User: The target is tRNA (pseudouridine(54)-N(1))-methyltransferase from Thermoprotei, and the binder is a nanobody, with both chains numbered sequentially.
Target sequence: MISRLFLVKSSTSHTAADFNIKSFASSSGRMDVIARAIISALRLRNNIRKNVTFLGVLEGPPDPPKLIRACGEELHYLPDCEIEIAKILVSLLKGNNVRGFHLERKSFKTIITEFFESSEYAIYYLEKDGVDIRKASFPSDKKLLFILGDHLGLDVESEKWIRDLKIPIISLGPKFYFTSHCITIVNEELDRLKFFS
Starting binder sequence: QVQLQESGGGLVQPGGSLRLSCAASGDISKYILLGWYRQSPGKQRELVATILNGTTTDHVYSVKGRFTISRENAKNAWYLQMNSLKPEDTGVYYCHAVNPNRERSWGQGTQVTVSS

Predicted structure:
Amino acid sequence: MISRLFLVKSSTSHTAADFNIKSFASSSGRMDVIARAIISALRLRNNIRKNVTFLGVLEGPPDPPKLIRACGEELHYLPDCEIEIAKILVSLLKGNNVRGFHLERKSFKTIITEFFESSEYAIYYLEKDGVDIRKASFPSDKKLLFILGDHLGLDVESEKWIRDLKIPIISLGPKFYFTSHCITIVNEELDRLKFFS
Amino acid sequence: QVQLQESGGGLVQPGGSLRLSCAASGDISKYILLGWYRQSPGKQRELVATILNGTTTDHVYSVKGRFTISRENAKNAWYLQMNSLKPEDTGVYYCHAVNPNRERSWGQGTQVTVSS
């Protein structure tokens, strides 16, 4: 089964556990976007997508950058609700070990450049001006990385970095979807492709 | 696809400086990426600094303000100036380049050791 990676940049999500769980979205710089994206990337009704890795780049205050990595193959359990994921993210930001989750200090530019320079990955940016995902061809011998922005999209500088690298652009159609819904759409389109049989 | 050769590694005390050089066997003026990676003992190779489209530089957080990547097209070379070296900077440093056809080239590596 071909590995899938989802990389979401949050320009506003806090980089410390300095927010109130009871007002998670408003006090965390919209880390709820990251929490929902984790669920969409990794969680099925009764199962975990073992071939999926989620990468969340947090570039909000007070101490950017931080990279959260959630590895499906390491997970035995993953909550299916936003608040329980938020508690995991708080624990990670406090420096605690959580099975299947890793915290690193990497910027968006760094992680994108590392993936681009590796021969193991086919990398795509999700944006409306791209090729229809249903018409795209995906290599069968590479790990597939999909890059997404948060609720604000990517900032101008980050988008310029991607486009200057000539990373191919994939469209999910004419509608503006939540970040988590984009991940679900990509997962479903890939689940339907026979090259995962 | 060019051949790459690093030079300038060695043993240095904490707080010291080194300048790494990467010489290319051919024209690098049109390359998408020119970069430096390092590999510490027991760890994966990691990016240190890069030049995008020959002009835009980026440095990883751990070396920002201490290391500076630069290039010299007339010599088909690029450099890593490393100042205020720390023991955690110890490792094998590799130069790396990606041409317009996305063909990747790696140097052989040069050892940098920071110890008292």
């Amino acid at each position: 089964m071909i590995s899938r990676l989802f990389l979401v940049k949050s320009s506003t999500s806090h980089t410390a556990a300095d927010f109130n769980i009871k007002s998670f979205a408003s006090s965390s710089g919209r880390m709820d976007v990251i929490a929902r994206a984790i669920i969409s990337a990794l969680r099925l009704r009764n199962n975990i997508r073992k071939n999926v890795t989620f990468l969340g780049v947090l570039e909000g205050p007070p101490d950017p950058p931080k990279l959260i990595r959630a590895c499906g193959e390491e997970l035995h359990y993953l909550p299916d609700c936003e608040i329980e994921i938020a508690k995991i993210l708080v624990s990670l930001l406090k420096g605690n070990n959580v099975r299947g989750f890793h915290l690193e200090r990497k910027s968006f530019k760094t992680i994108i450049t590392e993936f681009f320079e590796s021969s193991e990955y086919a990398i795509y940016y999700l944006e409306k001006d791209g090729v229809d995902i249903r018409k795209a061809s995906f290599p069968s011998d590479k790990k597939l990385l999909f890059i997404l922005g948060d609720h604000l999209g990517l900032d101008v500088e980050s988008e310029k970095w991607i486009r200057d690298l000539k990373i191919p652009i994939i469209s999910l159609g004419p509608k503006f979807y939540f970040t988590s819904h984009c991940i679900t759409i990509v997962n479903e389109e890939l689940d339907r492709l026979k090259f995962f049989s | 696809q060019v051949q790459l050769q690093e030079s300038g590694g060695g043993l240095v005390q904490p707080g010291g400086s080194l300048r790494l050089s990467c010489a290319a066997s051919g024209d690098i003026s049109k390359y998408i990426l020119l970069g430096w990676y390092r590999q510490s003992p027991g760890k994966q190779r990691e990016l240190v600094a890069t030049i995008l489209n020959g002009t835009t530089t980026d440095h990883v957080y751990s070396v920002k303000g201490r290391f500076t990547i630069s290039r010299e097209n007339a010599k088909n070379a690029w450099y890593l100036q490393m100042n205020s070296l720390k023991p955690e900077d110890t490792g094998v440093y590799y130069c790396h380049a990606v041409n317009p056809n996305r063909e990747r080239s790696w140097g052989q590596g040069t050892q940098v050791t920071v110890s008292s």
Does L33H/T50R, in CDR1 and CDR2, bring about stronger binding than that of the running best, which for now is the start?

Advisor: Every structure here is modelled, and every effect on binding is read from a computed score of the interface, not from an experiment. No, binding is predicted to weaken, by a large margin, so the start remains the running best. L33 packs against the target's F116, E117 and L165, and T50 against its W161. For the mutant, the model gives no placement it can trust, so its new contacts can't be read. A likely factor is that H33 is more polar than leucine and R50 is bulky and charged where a small side chain sat. The two substitutions came together, so neither can be blamed alone.

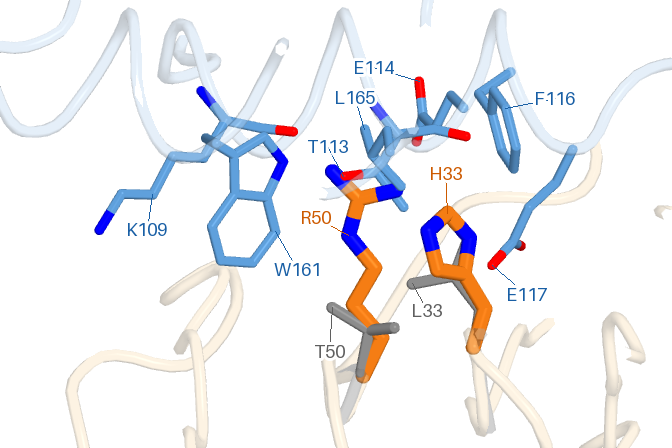
L33H/T50R laid onto the earlier design's pose, with old side chains gray, new ones orange, and the target's K109, T113, E114, F116, E117, W161 and L165 blue. Each close-up shows one of several predicted models, with close polar atoms joined by dashes; the text goes by what most predictions agree on, which may be fewer bonds.

User: Relative to the running best, would I32V/T56A, in CDR1 and CDR2, be expected to raise or lower binding to the target?

Advisor: Raise it, most likely, and this mutant becomes the running best. I32 packs on the target's F116 and L165; V32 keeps only F116. T56 packs on W161, while A56 has no lasting contact. The gains are elsewhere: the binder's N53 now hydrogen-bonds to the target's D164, and H59 packs on K109. Perhaps the two smaller side chains let CDR2 settle differently, but the pair doesn't show which substitution matters.

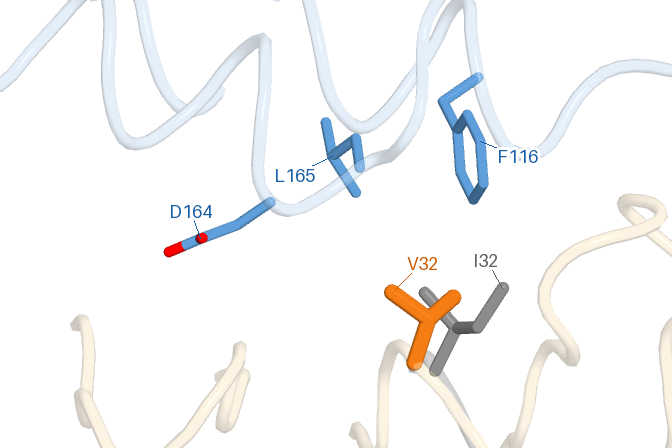
I32V in CDR1, near the target's F116, D164 and L165.

User: If we introduced N53S, in CDR2, should we expect the binder to improve?

Advisor: Yes, improvement is expected, and S53 is carried forward. That is surprising from the residue itself: N53 hydrogen-bonds to the target's D164, and S53 makes no steady contact. Around it, the binder's L33 regains L165, while T50 and A56 both pack on W161. H59, however, loses its contacts with K109 and T110. The renewed packing on W161 and L165 may outweigh the lost polar contacts, though the contacts alone don't prove it.

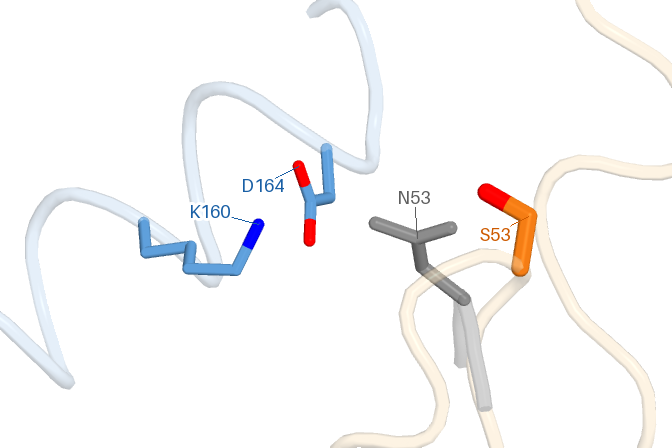
N53S in CDR2, near the target's K160 and D164.

User: Does Y31F, in CDR1, weaken the interaction between the binder and the target?

Advisor: Yes, it is predicted to weaken the interaction greatly, so Y31 stays. The substitution removes only a hydroxyl group, and neither Y31 nor F31 has a steady contact with the target. Other binder residues shift: T50 and D58 lose W161, and Y61 loses P65, while V32 gains L165, L33 gains T113 and L47 gains T110. These mixed changes don't explain so large a drop. The hydroxyl may matter within the binder itself, but the contacts can't confirm that.

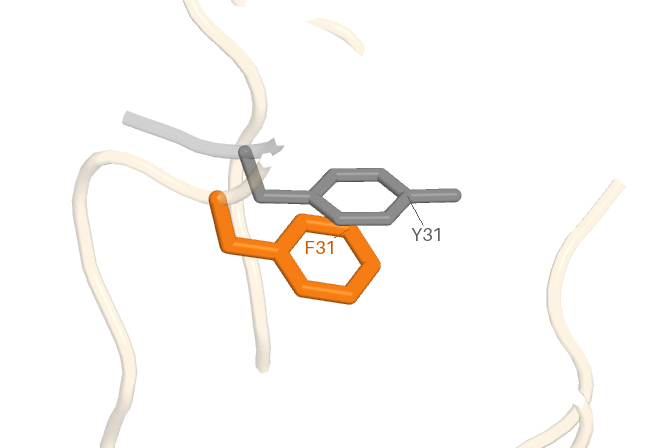
Y31F in CDR1, with no target residue close enough to be drawn.

User: Would you expect D58G, in CDR2, to destabilise the binder–target complex?

Advisor: Yes, the complex is likely destabilised, and severely, so the running best keeps D58. That aspartate packs on the target's K109 and W161 and hydrogen-bonds to T110, through both its side chain and its backbone. G58 has no side chain and keeps none of this. The binder's T50 and A56 also lose W161. R104 gains a salt bridge with the target's E117, which evidently doesn't make up the difference. The simplest inference is that this spot needs a side chain able to reach K109 and T110.

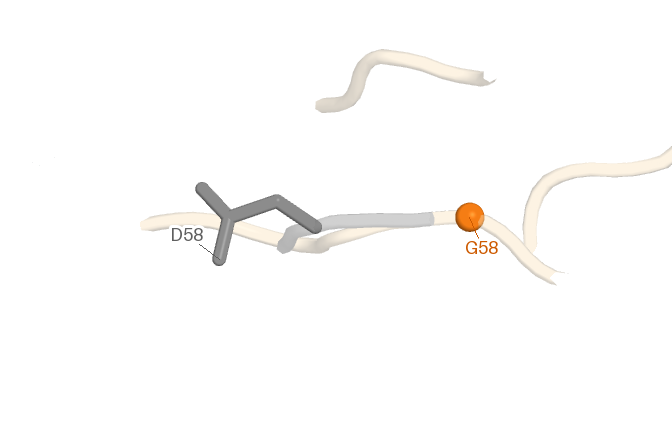
D58G in CDR2, with the old binder laid onto the new pose and no target residue close enough to be drawn.

User: Does L52T/A56V, both in CDR2, bring about stronger binding than that of the running best?

Advisor: Yes, stronger binding is predicted, and both substitutions are carried forward. L52 packs on the target's W161 and L165; T52 keeps W161 and adds packing and a hydrogen bond to D164. A56 touches only W161, whereas V56 reaches E157, K160 and W161. The binder's G54 also gains a backbone hydrogen bond to D164. In exchange, L33 gives up F116 and E117 for W161. A polar group facing D164 and a larger nonpolar one on W161 both look favorable, but they were changed together, so the credit is shared.

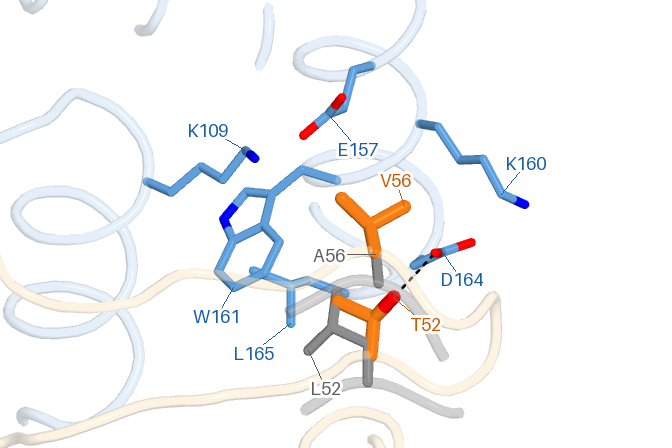
L52T/A56V in CDR2, near the target's K109, E157, K160, W161, D164 and L165.

User: Relative to the running best, would V56F, in CDR2, be expected to raise or lower binding to the target?

Advisor: Lower it, most likely, so V56 stays. F56 packs on the same target residues as V56: E157, K160 and W161. The contact list therefore doesn't explain the loss. One possibility is that the bulkier aromatic ring fits less comfortably in the same space.

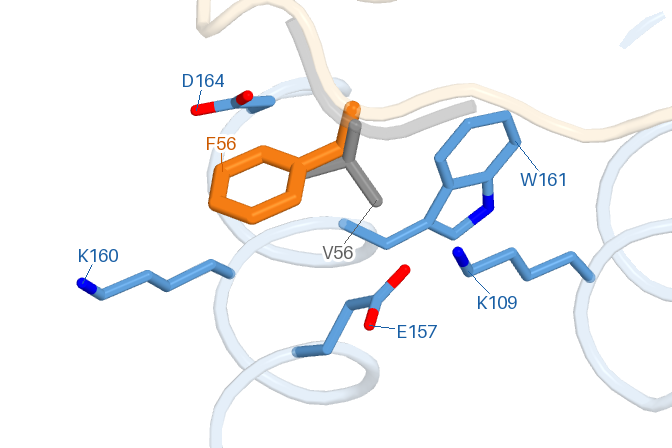
V56F in CDR2, near the target's K109, E157, K160, W161 and D164.

User: If we introduced V98D, in CDR3, should we expect the binder to improve?

Advisor: No, expect a steep decline; the running best keeps V98. Valine packs on the target's F116 and E117. D98 still touches both, but it sets a negative charge close to the negatively charged E117. Repulsion between the two, along with the loss of a nonpolar partner for F116, is the probable reason.

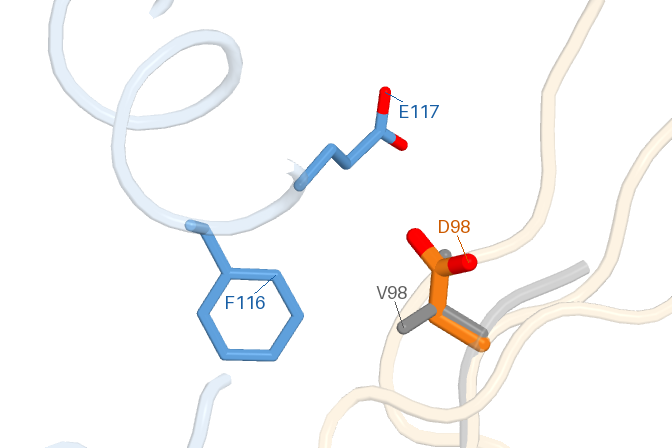
V98D in CDR3, near the target's F116 and E117.

User: Does D58E, in CDR2, weaken the interaction between the binder and the target?

Advisor: Yes, it is predicted to weaken the interaction, though less drastically than D58G did, and D58 stays. In the running best, D58 hydrogen-bonds to the target's S107 and T110, including T110's backbone, and packs on K109 and W161. E58 keeps most of that and even forms a salt bridge with K109, but loses the bond to T110's backbone. The charge is the same and the side chain is longer, so length appears to matter here as well as charge.

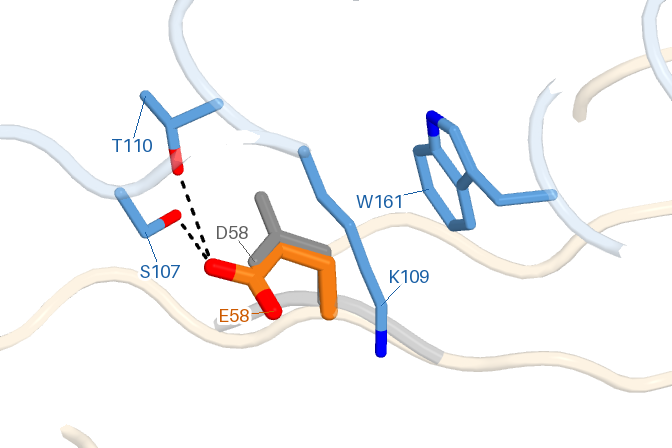
D58E in CDR2, near the target's S107, K109, T110 and W161.

User: Would you expect R102Q, in CDR3, to destabilise the binder–target complex?

Advisor: Yes, the complex is likely destabilised, so R102 stays. Its side chain hydrogen-bonds to the target's backbone at F116, S118 and Y121, and packs on F116 and I123. Q102 keeps only the F116 contacts. Glutamine is shorter and uncharged, which probably limits how much of this strand-and-loop region it can hold.

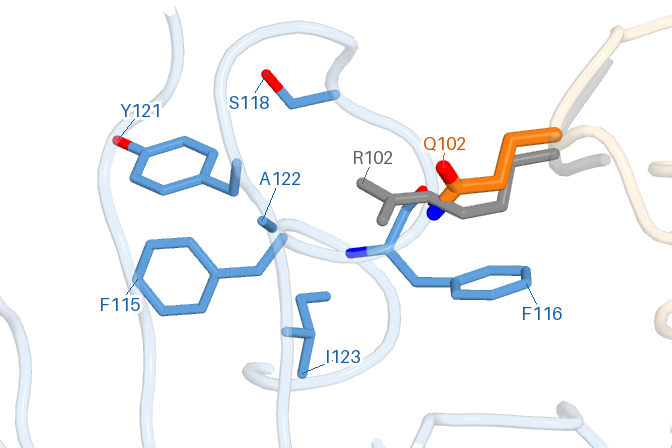
R102Q in CDR3, near the target's F115, F116, S118, Y121, A122 and I123.

User: Does V32N/T57D, in CDR1 and CDR2, bring about stronger binding than that of the running best?

Advisor: No, binding is predicted to weaken greatly, and the running best is unchanged. V32 packs on the target's F116 and L165, and T57 makes a backbone hydrogen bond to K109. The model finds no dependable placement for the mutant, so what replaces those contacts is unknown. Polar N32 is a poor match for the nonpolar F116 and L165, which may contribute, but the pair leaves the share of each substitution open.

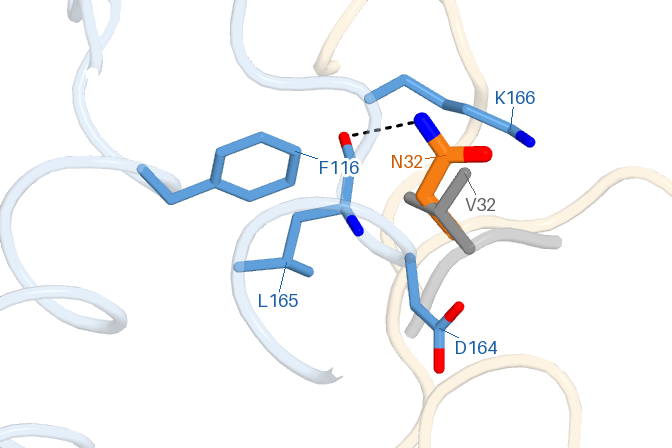
V32N in CDR1, near the target's F116, D164, L165 and K166.

User: Relative to the running best, would G54S/R102S, in CDR2 and CDR3, be expected to raise or lower binding to the target?

Advisor: Neither; it would likely leave binding about unchanged, and the running best stands. G54 reaches the target's D164 through a backbone hydrogen bond, while S54 bonds to it directly. S102 loses every contact R102 had. Nearby, V32 trades F116 and L165 for K166, and Y37 loses its hydrogen bond to E117, but L33 gains F116 and D58 gains T110. Gains and losses may roughly cancel. With two substitutions at once, this can't show that S102 is harmless alone.

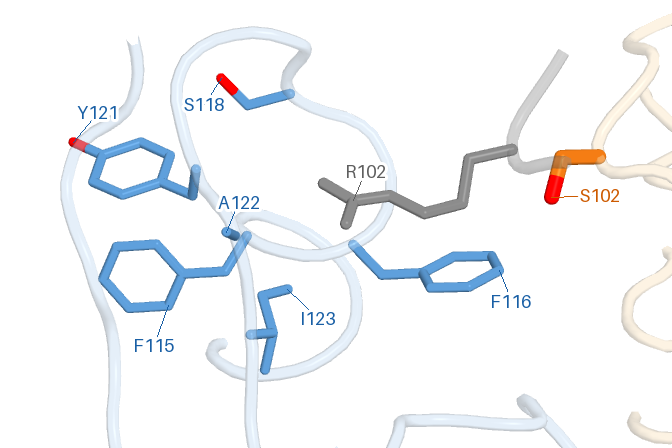
R102S in CDR3, near the target's F115, F116, S118, Y121, A122 and I123.

User: If we introduced H96N, in CDR3, should we expect the binder to improve?

Advisor: No, expect no meaningful change, and H96 stays. H96 hydrogen-bonds to the target's E117 and packs on it. N96 keeps the hydrogen bond but not the packing. Since both side chains are polar and can hold E117, the retained bond probably accounts for the even result.

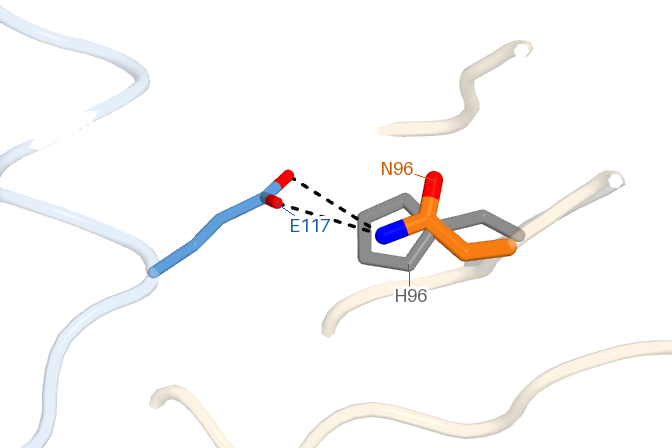
H96N in CDR3, near the target's E117.

User: Does G54Y/T57D, both in CDR2, weaken the interaction between the binder and the target?

Advisor: Yes, it is predicted to weaken the interaction greatly, so G54 and T57 stay. Y54 keeps the backbone hydrogen bond to the target's D164 and adds packing on it. D57, however, loses T57's backbone hydrogen bond to K109 and makes only slight contact with K109 and W161. Elsewhere, V56 loses E157, D58 loses S107 and Y61 loses P65. The bulk of Y54 may disturb the loop, but the two effects can't be separated.

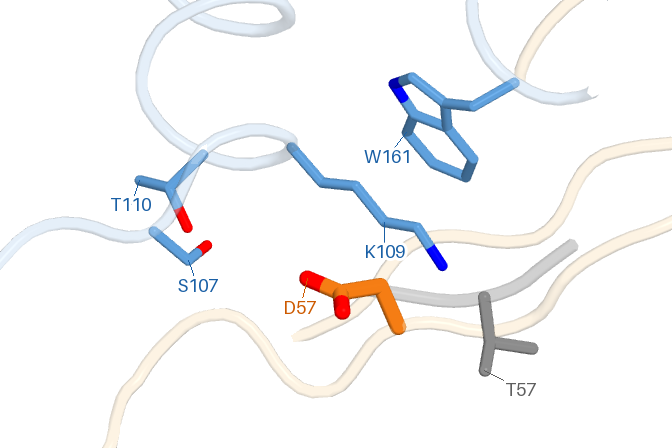
T57D in CDR2, near the target's S107, K109, T110 and W161.

User: Would you expect D58T, in CDR2, to destabilise the binder–target complex?

Advisor: Yes, the complex is likely destabilised, and strongly, so D58 stays again. T58 still packs on the target's K109 but loses W161 and the hydrogen bonds to S107 and T110. The binder's L33 also loses W161. Threonine is polar but uncharged, so polarity alone seems not to replace the aspartate.

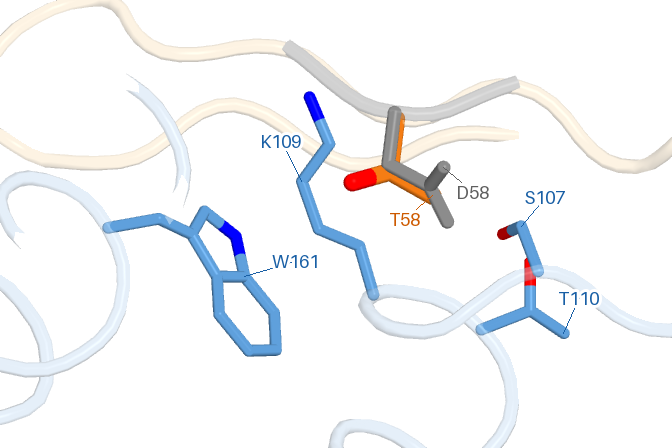
D58T in CDR2, near the target's S107, K109, T110 and W161.

User: Which design is best overall, then?

Advisor: The L52T/A56V mutant, which also carries I32V and N53S. Against the start it has four changes, I32V, L52T, N53S and T56V, and its predicted binding is far stronger.
Final binder sequence: QVQLQESGGGLVQPGGSLRLSCAASGDISKYVLLGWYRQSPGKQRELVATITSGTVTDHVYSVKGRFTISRENAKNAWYLQMNSLKPEDTGVYYCHAVNPNRERSWGQGTQVTVSS

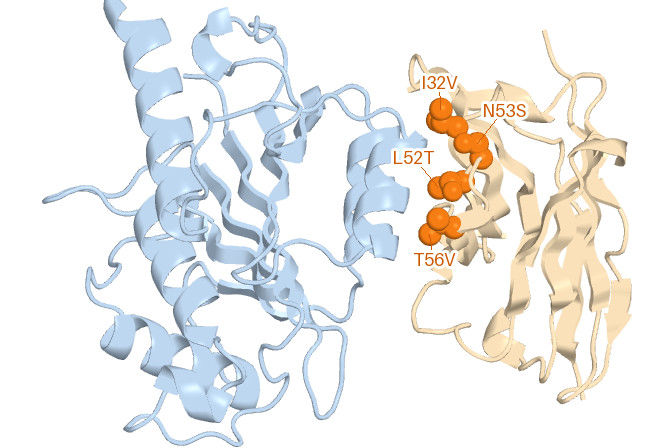
The whole final complex, target pale blue and binder pale orange, with the side chains that differ from the start as orange spheres.

User: What does this target want from a binder?

Advisor: The predictions favor an aspartate at 58 above all: glycine, threonine and even glutamate each lower predicted binding when tried alone. It meets the target's S107, K109, T110 and W161.

Around W161, L165 and F116, they favor nonpolar side chains of modest size. V56 is preferred to phenylalanine. V32 and L33 fit the same pattern, though their evidence comes from paired substitutions. T52 suits D164, again with shared credit.

In CDR3, V98 should stay nonpolar, because an acid there faces E117. At 96, histidine or asparagine serves, as both hydrogen-bond to E117. R102 is better than glutamine for holding the backbone around F116, S118 and Y121, although serine was tolerated alongside G54S.

Avoid aspartate at 57, which appears in two sharply weaker pairs, though never alone. Keep Y31, even without a contact to explain it. And don't judge by contact counts alone: N53S gives up a hydrogen bond to D164 and is still predicted to bind better.